Mutating a minibinder against a Corynebacterium DUF3168 domain-containing protein

Target sequence: MTNQPHHQRIDPALVVREGLIRAGTGHSVQLGRDATYTGEEVVTVVDITNAAPIGGQPGQRWAFRVEVSLVTTGPDYDAAAEGAWAVADAMLSLSVVDGVRVSSVICDSEPVRLSPHTPTGAEALVSRYSAIMRREGIA

Starting binder, 63 residues: GAEEYERDMDEVEERIEGLDKETRRAAFNELAEKYYQLAIDSGDKGLYTFYYIQLAAKVYILQ

Structure prediction before any mutation:
């Protein structure tokens, strides 16, 4: 939910989440603190691990270089891996989301299985990306 | 539950703000160990395992 915007600031996590949802990855995409996981579904959590303004002047933050981590969890390895590769493809295909252009997407790490195994059999893979996000003008 | 995880995450993130990578990684690892143990103790394959996974991912990213 967006309260009154401060010049329509870019929220990189929401941009990635909405972009991945629109790509239709076939599973839930969340922002990391949602308490809805039941153990039977595939879910990807978006984490923005760095967001550095481009151009540098305070108050003129129209563009950011962002680092994105995608953590895909599933009930077993095959399910988690299928989901992880689906979001990896979707991430590399992001373009414009709600007036924010996502460009120069680079895969820094393809999905890698987390180790050690979880105590309950669920599996997870992590992939990492960097990208440029900038607010587009009226066009 | 979710409230405990939110408090733990808020506390850790506030404590490690501005600190070096290794200190941040160690803090997340301690919290990951807590949620790993909670998952075992409860037999919960849902939320506690999920929180452990998110924390383990943060540790992995900070290596």
């Amino acid at each position: 939910m967006t309260n009154q915007p401060h010049h329509q600031r870019i929220d990189p996590a929401l941009v990635v989440r909405e972009g991945l949802i629109r790509a239709g990855t076939g599973h839930s995409v969340q922002l990391g603190r949602d308490a809805t996981y039941t153990g039977e579904e595939v879910v990807t959590v978006v984490d923005i691990t760095n967001a550095a303004p481009i151009g540098g002047q305070p108050g003129q933050r129209w563009a950011f270089r962002v680092e994105v981590s995608l953590v895909t969890t599933g009930p077993d390895y095959d399910a988690a891996a299928e989901g992880a590769w689906a979001v990896a493809d979707a991430m590399l295909s992001l373009s414009v989301v709600d007036g924010v252009r996502v460009s120069s997407v680079i895969c820094d790490s393809e999905p890698v299985r987390l180790s050690p195994h979880t105590p309950t059999g669920a599996e997870a893979l992590v992939s990492r990306y960097s990208a440029i996000m900038r607010r587009e003008g009226i066009a | 539950g979710a409230e405990e995880y939110e408090r733990d995450m808020d506390e850790v993130e506030e404590r490690i703000e501005g600190l070096d990578k290794e200190t941040r990684r160690a803090a997340f690892n301690e919290l990951a160990e807590k949620y790993y143990q909670l998952a075992i103790d409860s037999g919960d394959k849902g939320l506690y395992t999920f929180y452990y996974i998110q924390l383990a991912a943060k540790v992995y990213i900070l290596q």

The site combines target strands, carrying Val43, Val45, Asp47, Val71 and Val126, with loops around Arg33 to Tyr37 and Leu114 to Thr120. The binder's third helix lies against the strands and reaches both loops. Its second helix touches target Pro119, and its first forms salt bridges to target Arg33.

All structures and binding outcomes here are computed from models of the complex, with nothing measured. Mutations are always in the binder, and each variant is compared with its parent, the best design up to that point.

1. A57R is predicted to destabilize the complex. Binder Ala57, in the third helix, rests on target Val71. Arginine keeps that contact, reaches target Asp47 and hydrogen-bonds to target Ser69. The extra contacts do not explain the loss, though confining a long, charged side chain may cost more than they return.

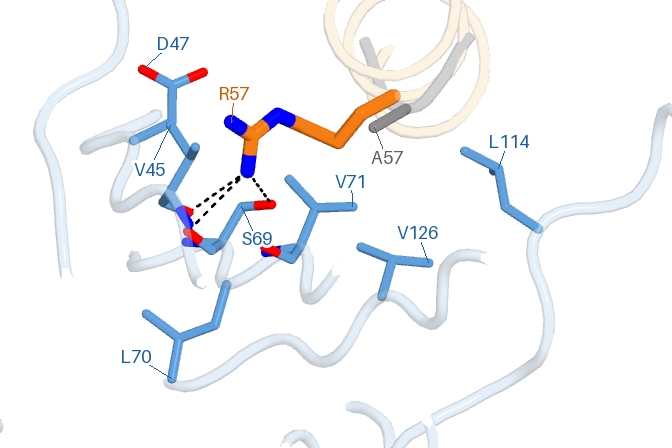
A57R near target Asp47, Ser69 and Val71, with the old side chain gray, the new one orange and target residues blue. The close-ups each come from a single predicted structure, whose polar contacts are dashed; the description keeps to bonds found in a majority of the models.

2. A39R with D44N makes the binder much less likely to bind, by the model. In the parent, Ala39 of the second helix sits against target Pro119, while loop residue Asp44 grazes target Thr120. The variant has no reliable docked position. Arginine may crowd the proline, but the two mutations cannot be separated.

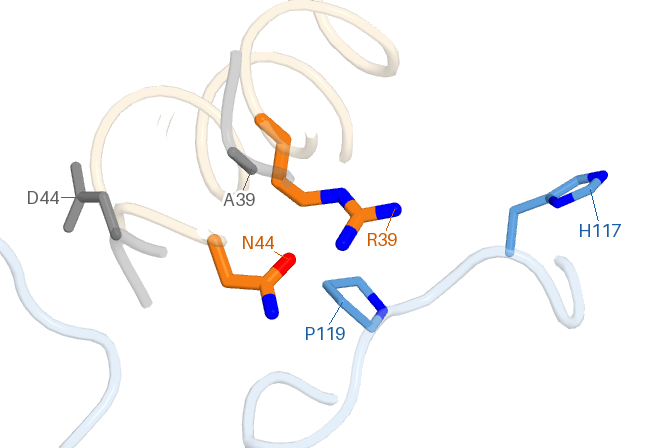
A39R and D44N, with target His117 and Pro119.

3. Y52N gives a large predicted loss. The binder's third-helix Tyr52 lies against target Thr118 and Pro119. Asparagine trades that packing for a hydrogen bond to the backbone of target His117, and binder Phe50 loses target Val45. Other binder residues gain loop contacts, apparently without making up for the ring.

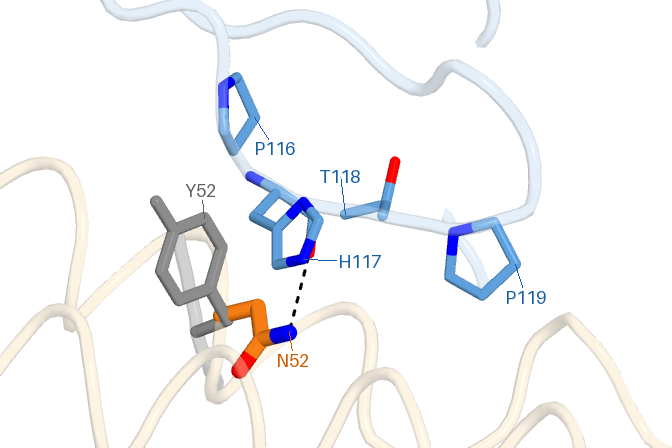
Y52N beside the target loop from Pro116 to Pro119.

4. Y52R also scores far below the parent. Arginine is long, yet only brushes target Pro116 and His117. With both a small amide and a long cation faring badly, the likely requirement is a broad surface that can lie against this loop.

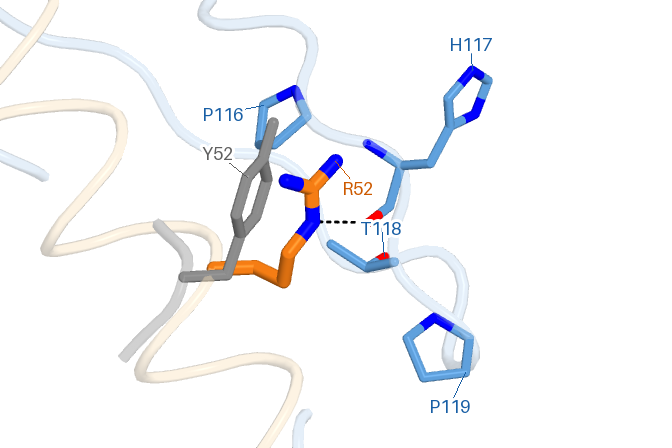
Y52R with target Pro116, His117, Thr118 and Pro119.

5. Y36K plus D44E leaves the prediction about level. Lysine in the binder's second helix meets target Pro119 as tyrosine does, presumably through its hydrocarbon stem, and glutamate stays as marginal to target Thr120 as aspartate. The parent is kept.

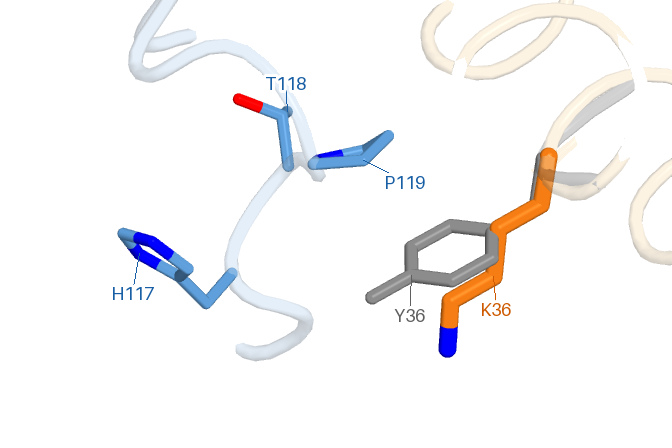
Y36K next to target His117, Thr118 and Pro119.

6. K45H together with F50Y is a predicted loss. In the binder's third helix, His45 keeps lysine's contact with target Thr120. Tyr50 keeps phenylalanine's packing on target Tyr37, Val43 and Val45 and adds a hydrogen bond to target Gln30. However, binder Thr49 loses its hydrogen bond to target Thr120, and binder Ile53 leaves target Ala124. The fit may shift, though neither mutation can be singled out.

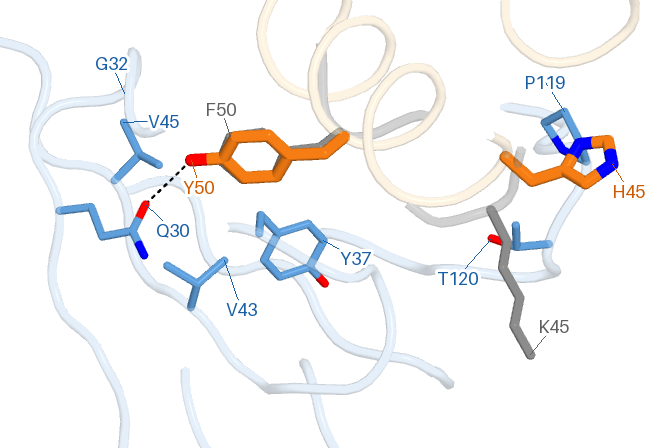
F50Y and K45H, with target Gln30, Tyr37, Val43, Val45 and Thr120.

7. I40L with Q54L is predicted to stabilize the complex. In the binder's second helix, Leu40 settles against target Pro119, which isoleucine scarcely reaches. In the third, Leu54 replaces a polar amide against target Val45, plausibly a better match for a nonpolar surface. The gain comes despite binder Thr49 losing its hydrogen bond to target Thr120. Credit belongs to the pair, and both carry forward in the new parent.

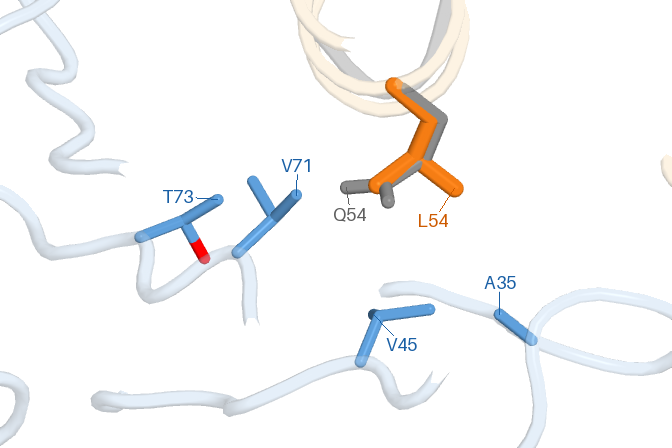
Q54L with target Ala35, Val45, Val71 and Thr73.

8. With K58D, the model finds binding far less likely. Lys58, in the binder's third helix, forms a salt bridge with target Asp47, and the variant cannot be placed with confidence. Swapping an attraction for two neighboring negative charges is the probable cause.

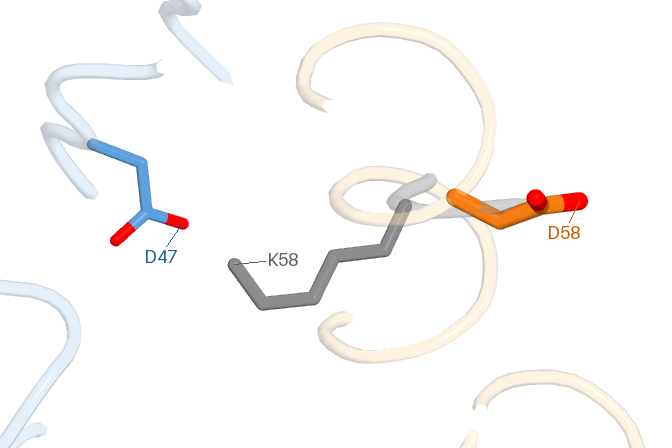
K58D overlaid on the parent's pose, near target Asp47.

9. A57W combined with Y60M is predicted to destabilize the complex greatly. Tryptophan hydrogen-bonds to target Asp47 and spreads over Ser69, Val71, Leu114 and Val126. Further along the helix, methionine keeps target Leu114 but drops tyrosine's contact with Val126. Binder Lys45 and Thr49 also lose target Thr120, and binder Tyr52 loses Thr118. The bulky indole may lever the helix away from that loop, although the missing tyrosine could contribute too.

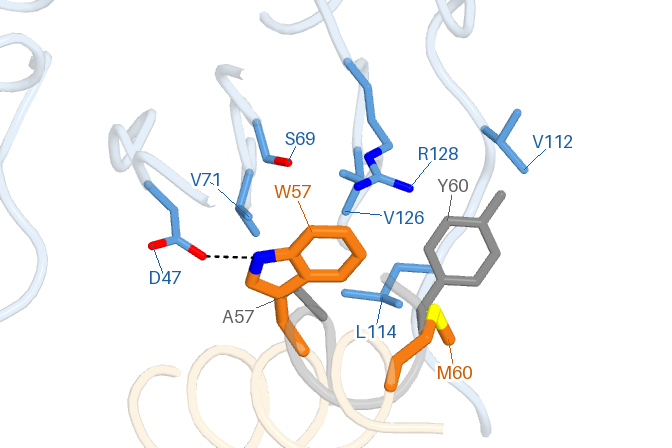
A57W and Y60M among target Asp47, Ser69, Val71, Leu114 and Val126.

10. I61V scores about the same as the parent and is not adopted. Near the end of the binder's third helix, isoleucine touches the target's Thr49, whereas valine touches target Arg128. This edge position seems to accept either branched side chain.

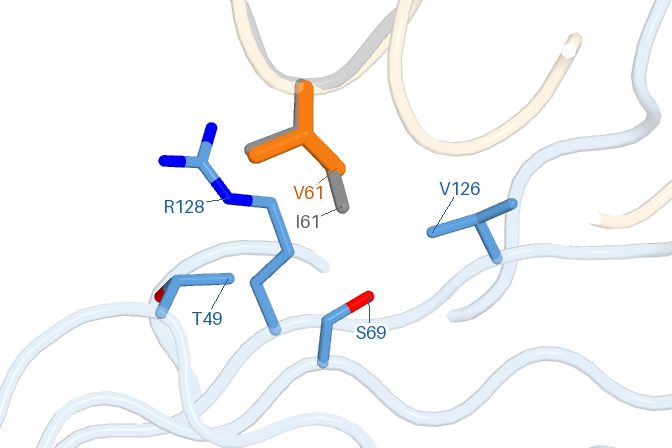
I61V with target Thr49, Ser69, Val126 and Arg128.

11. K45F plus K58N produces a large predicted loss. The parent's Lys45 lies along target Pro119 and Thr120, and its Lys58 pairs with target Asp47. No convincing complex emerges for the variant. Removing the salt bridge fits the K58D result, but the phenylalanine may share the blame.

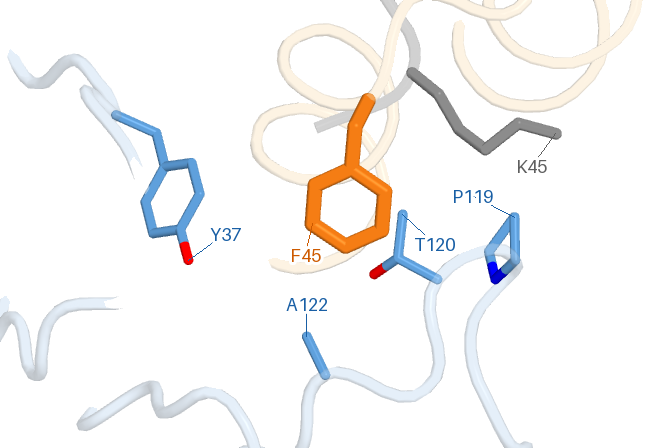
K45F superimposed on the parent's pose, with target Tyr37, Pro119, Thr120 and Ala122.

12. T49W is less likely to bind, by the model. The binder's third-helix Thr49 nestles against target Thr118, Pro119 and Thr120. Tryptophan keeps Thr118 and Pro119, and binder Ile53 gains target Pro116, but binder Tyr36, Ala39 and Leu40 all lose Pro119. The large ring seems to push the second helix off the loop.

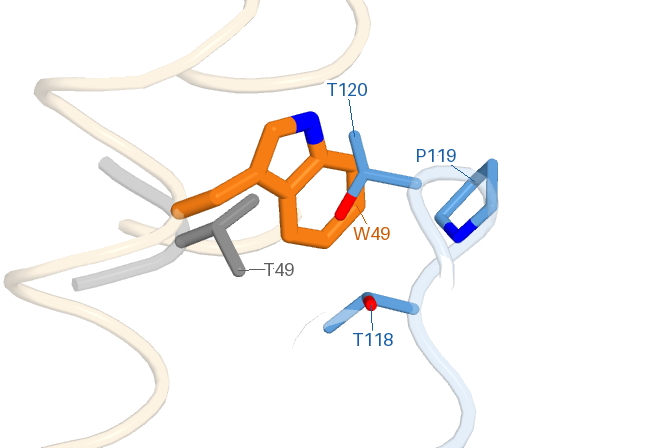
T49W against target Thr118, Pro119 and Thr120.

13. L54S falls far below the parent in the prediction. Leucine covers target Val45, while serine makes no lasting contact with the target. Binder Lys45, Phe50 and Ile53 also lose target Thr120, Thr36 and Thr73, respectively. This suggests that nonpolar bulk here helps seat the whole helix, though it does not show how much of variant 7's gain comes from Q54L.

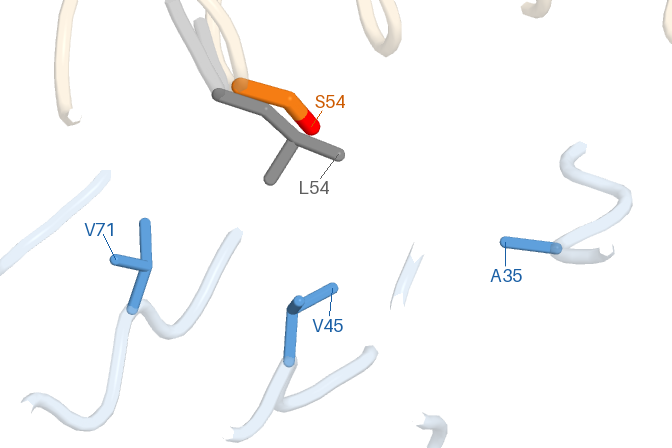
L54S with target Ala35, Val45 and Val71.

14. Y36L makes little predicted difference, so tyrosine stays. Leucine still meets target Pro119. Elsewhere, small packing gains, including binder Leu47 on target Tyr37, accompany the loss of the salt bridge from binder Glu13 to target Arg33. As with lysine earlier, this position appears not to need a ring.

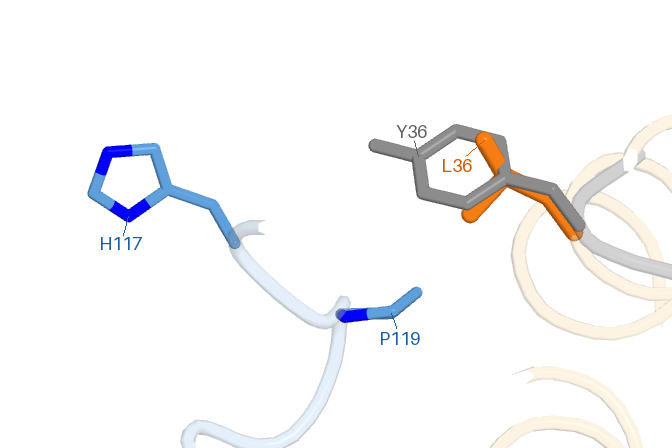
Y36L beside target His117 and Pro119.

15. Y60E is predicted to weaken the complex. Binder Tyr60 spans target Leu114 and Val126, but glutamate only skims Leu114. Binder Thr49 regains its hydrogen bond to target Thr120, while it and binder Ala39 lose packing on Pro119. A carboxylate is probably poor cover for the hydrophobic patch that tyrosine shields.

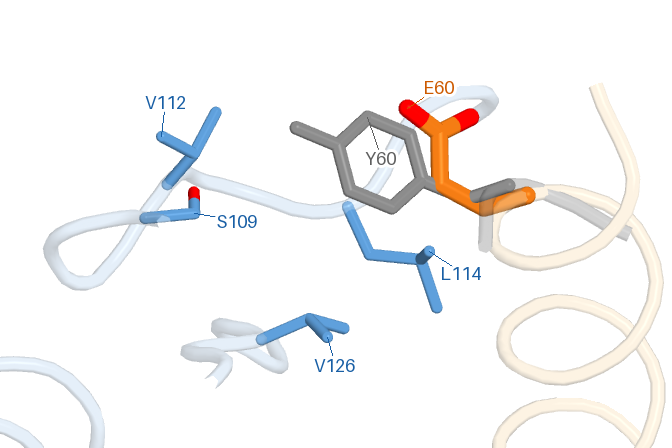
Y60E with target Ser109, Val112, Leu114 and Val126.

16. Y5F with Y60K scores below the parent. Position 5, in the binder's first helix, remains peripheral near target Gly32 and Arg33. Lys60 lies on target Val112 and Leu114 but misses Val126, and binder Ile53 loses target Thr73. Given Y60E, the lost Tyr60 is the likelier cause, although Y5F is not tested alone.

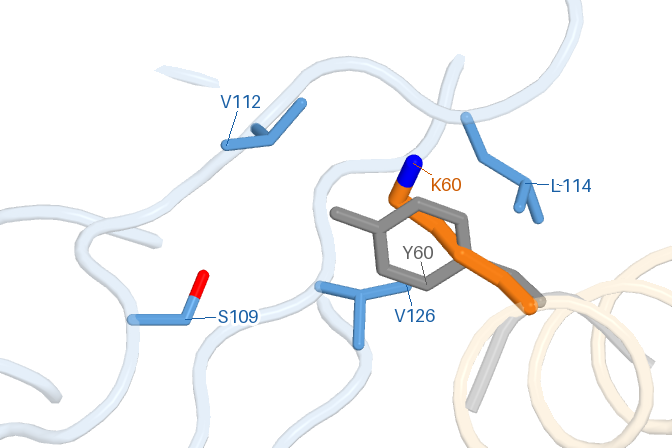
Y60K near target Val112, Leu114 and Val126.

17. A57S paired with Y60N comes out as a predicted loss. Serine keeps alanine's contact with target Val71, while asparagine retains only Leu114 of tyrosine's target partners. Binder Glu13 loses target Arg33, and binder Ile53 loses Thr73. The mutations' effects are entangled, but once again a replacement for Tyr60 fails to reach target Val126.

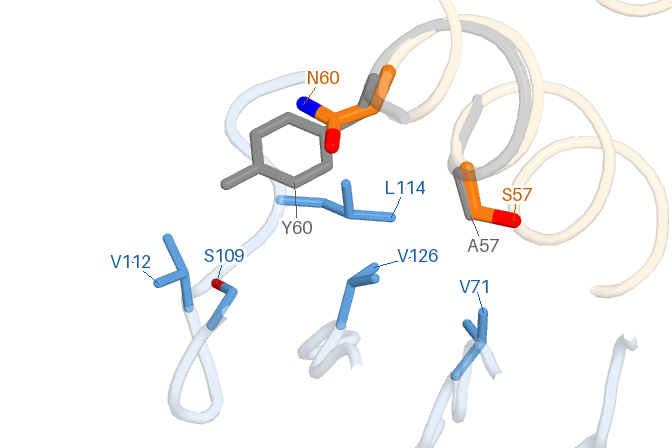
A57S and Y60N, with target Val71, Leu114 and Val126.

18. T49I makes binding much less likely, by the model. Where threonine fits against target Thr118, Pro119 and Thr120, isoleucine leaves the binder without a dependable pose. Alongside T49W, this suggests a need for a small, polar residue, though size does not explain why isoleucine fares worse than tryptophan.

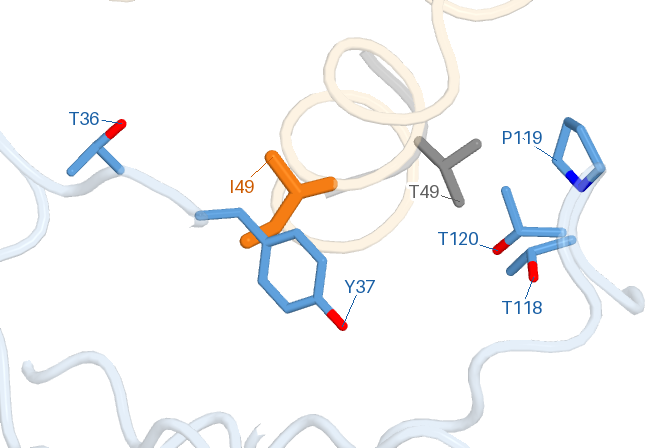
T49I laid onto the parent's pose, with target Tyr37, Thr118, Pro119 and Thr120.

19. E6Q is a predicted gain and is kept. Glu6, in the binder's first helix, hardly touches target Arg33, whereas glutamine hydrogen-bonds to its backbone. An amide can donate a hydrogen bond as well as accept one, which may suit this loop. Binder Leu47 also gains target Tyr37, while binder Glu13 loses its Arg33 salt bridge and Ile61 loses the target's Thr49.

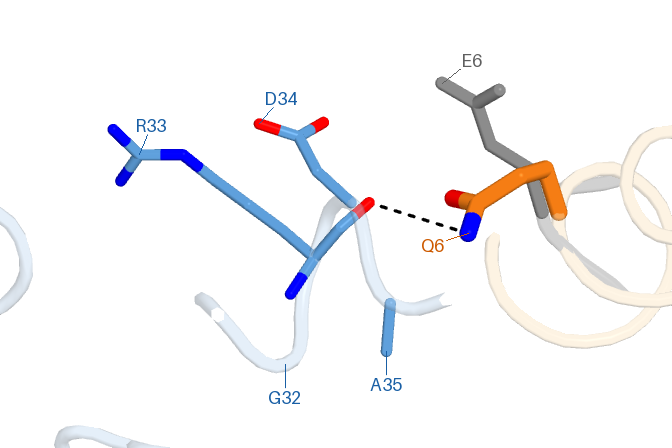
E6Q beside target Gly32, Arg33, Asp34 and Ala35.

The best design overall is variant 19, carrying E6Q, I40L and Q54L. It scores far above the starting binder, and its interface is predicted with confidence.

Final sequence: GAEEYQRDMDEVEERIEGLDKETRRAAFNELAEKYYQLALDSGDKGLYTFYYILLAAKVYILQ

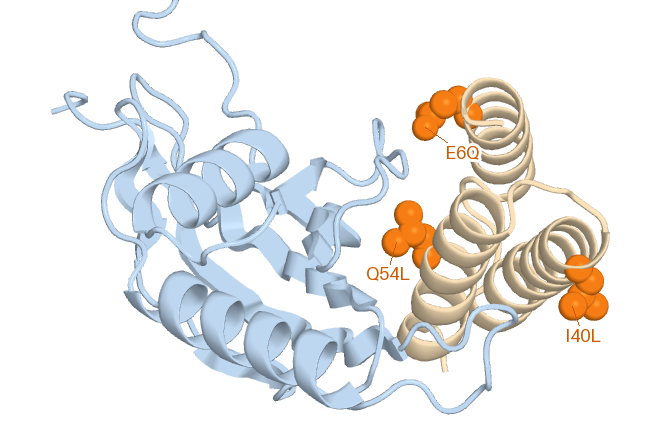
The whole final complex, with the target pale blue, the binder pale orange and side chains that differ from the start as orange spheres.

The predictions favor a third helix that covers the target's strands with nonpolar side chains and holds a positive charge, Lys58, opposite target Asp47. Binder Leu54 covers target Val45 and Val71, and aromatic Tyr60 spans Leu114 and Val126. Binder Phe50, Ile53 and Ile61 complete this face, though none of the variants changes Ile53 or changes Phe50 alone. Position 57 appears best left as alanine.

At the target's Pro116 to Thr120 loop, the model prefers an aromatic ring at binder position 52 and a compact threonine at 49, with Ala39 and Leu40 retained against the proline. At the Arg33 loop, it prefers a neutral amide at binder position 6 that reaches the backbone. Binder positions 36 and 61 tolerate the replacements tried.

The predictions argue against bulk at binder positions 49 and 57, a negative charge at 58, and small polar or charged replacements for the packing residues at 52, 54 and 60. An added hydrogen bond is no guarantee of a predicted gain, especially when existing packing is lost along with it.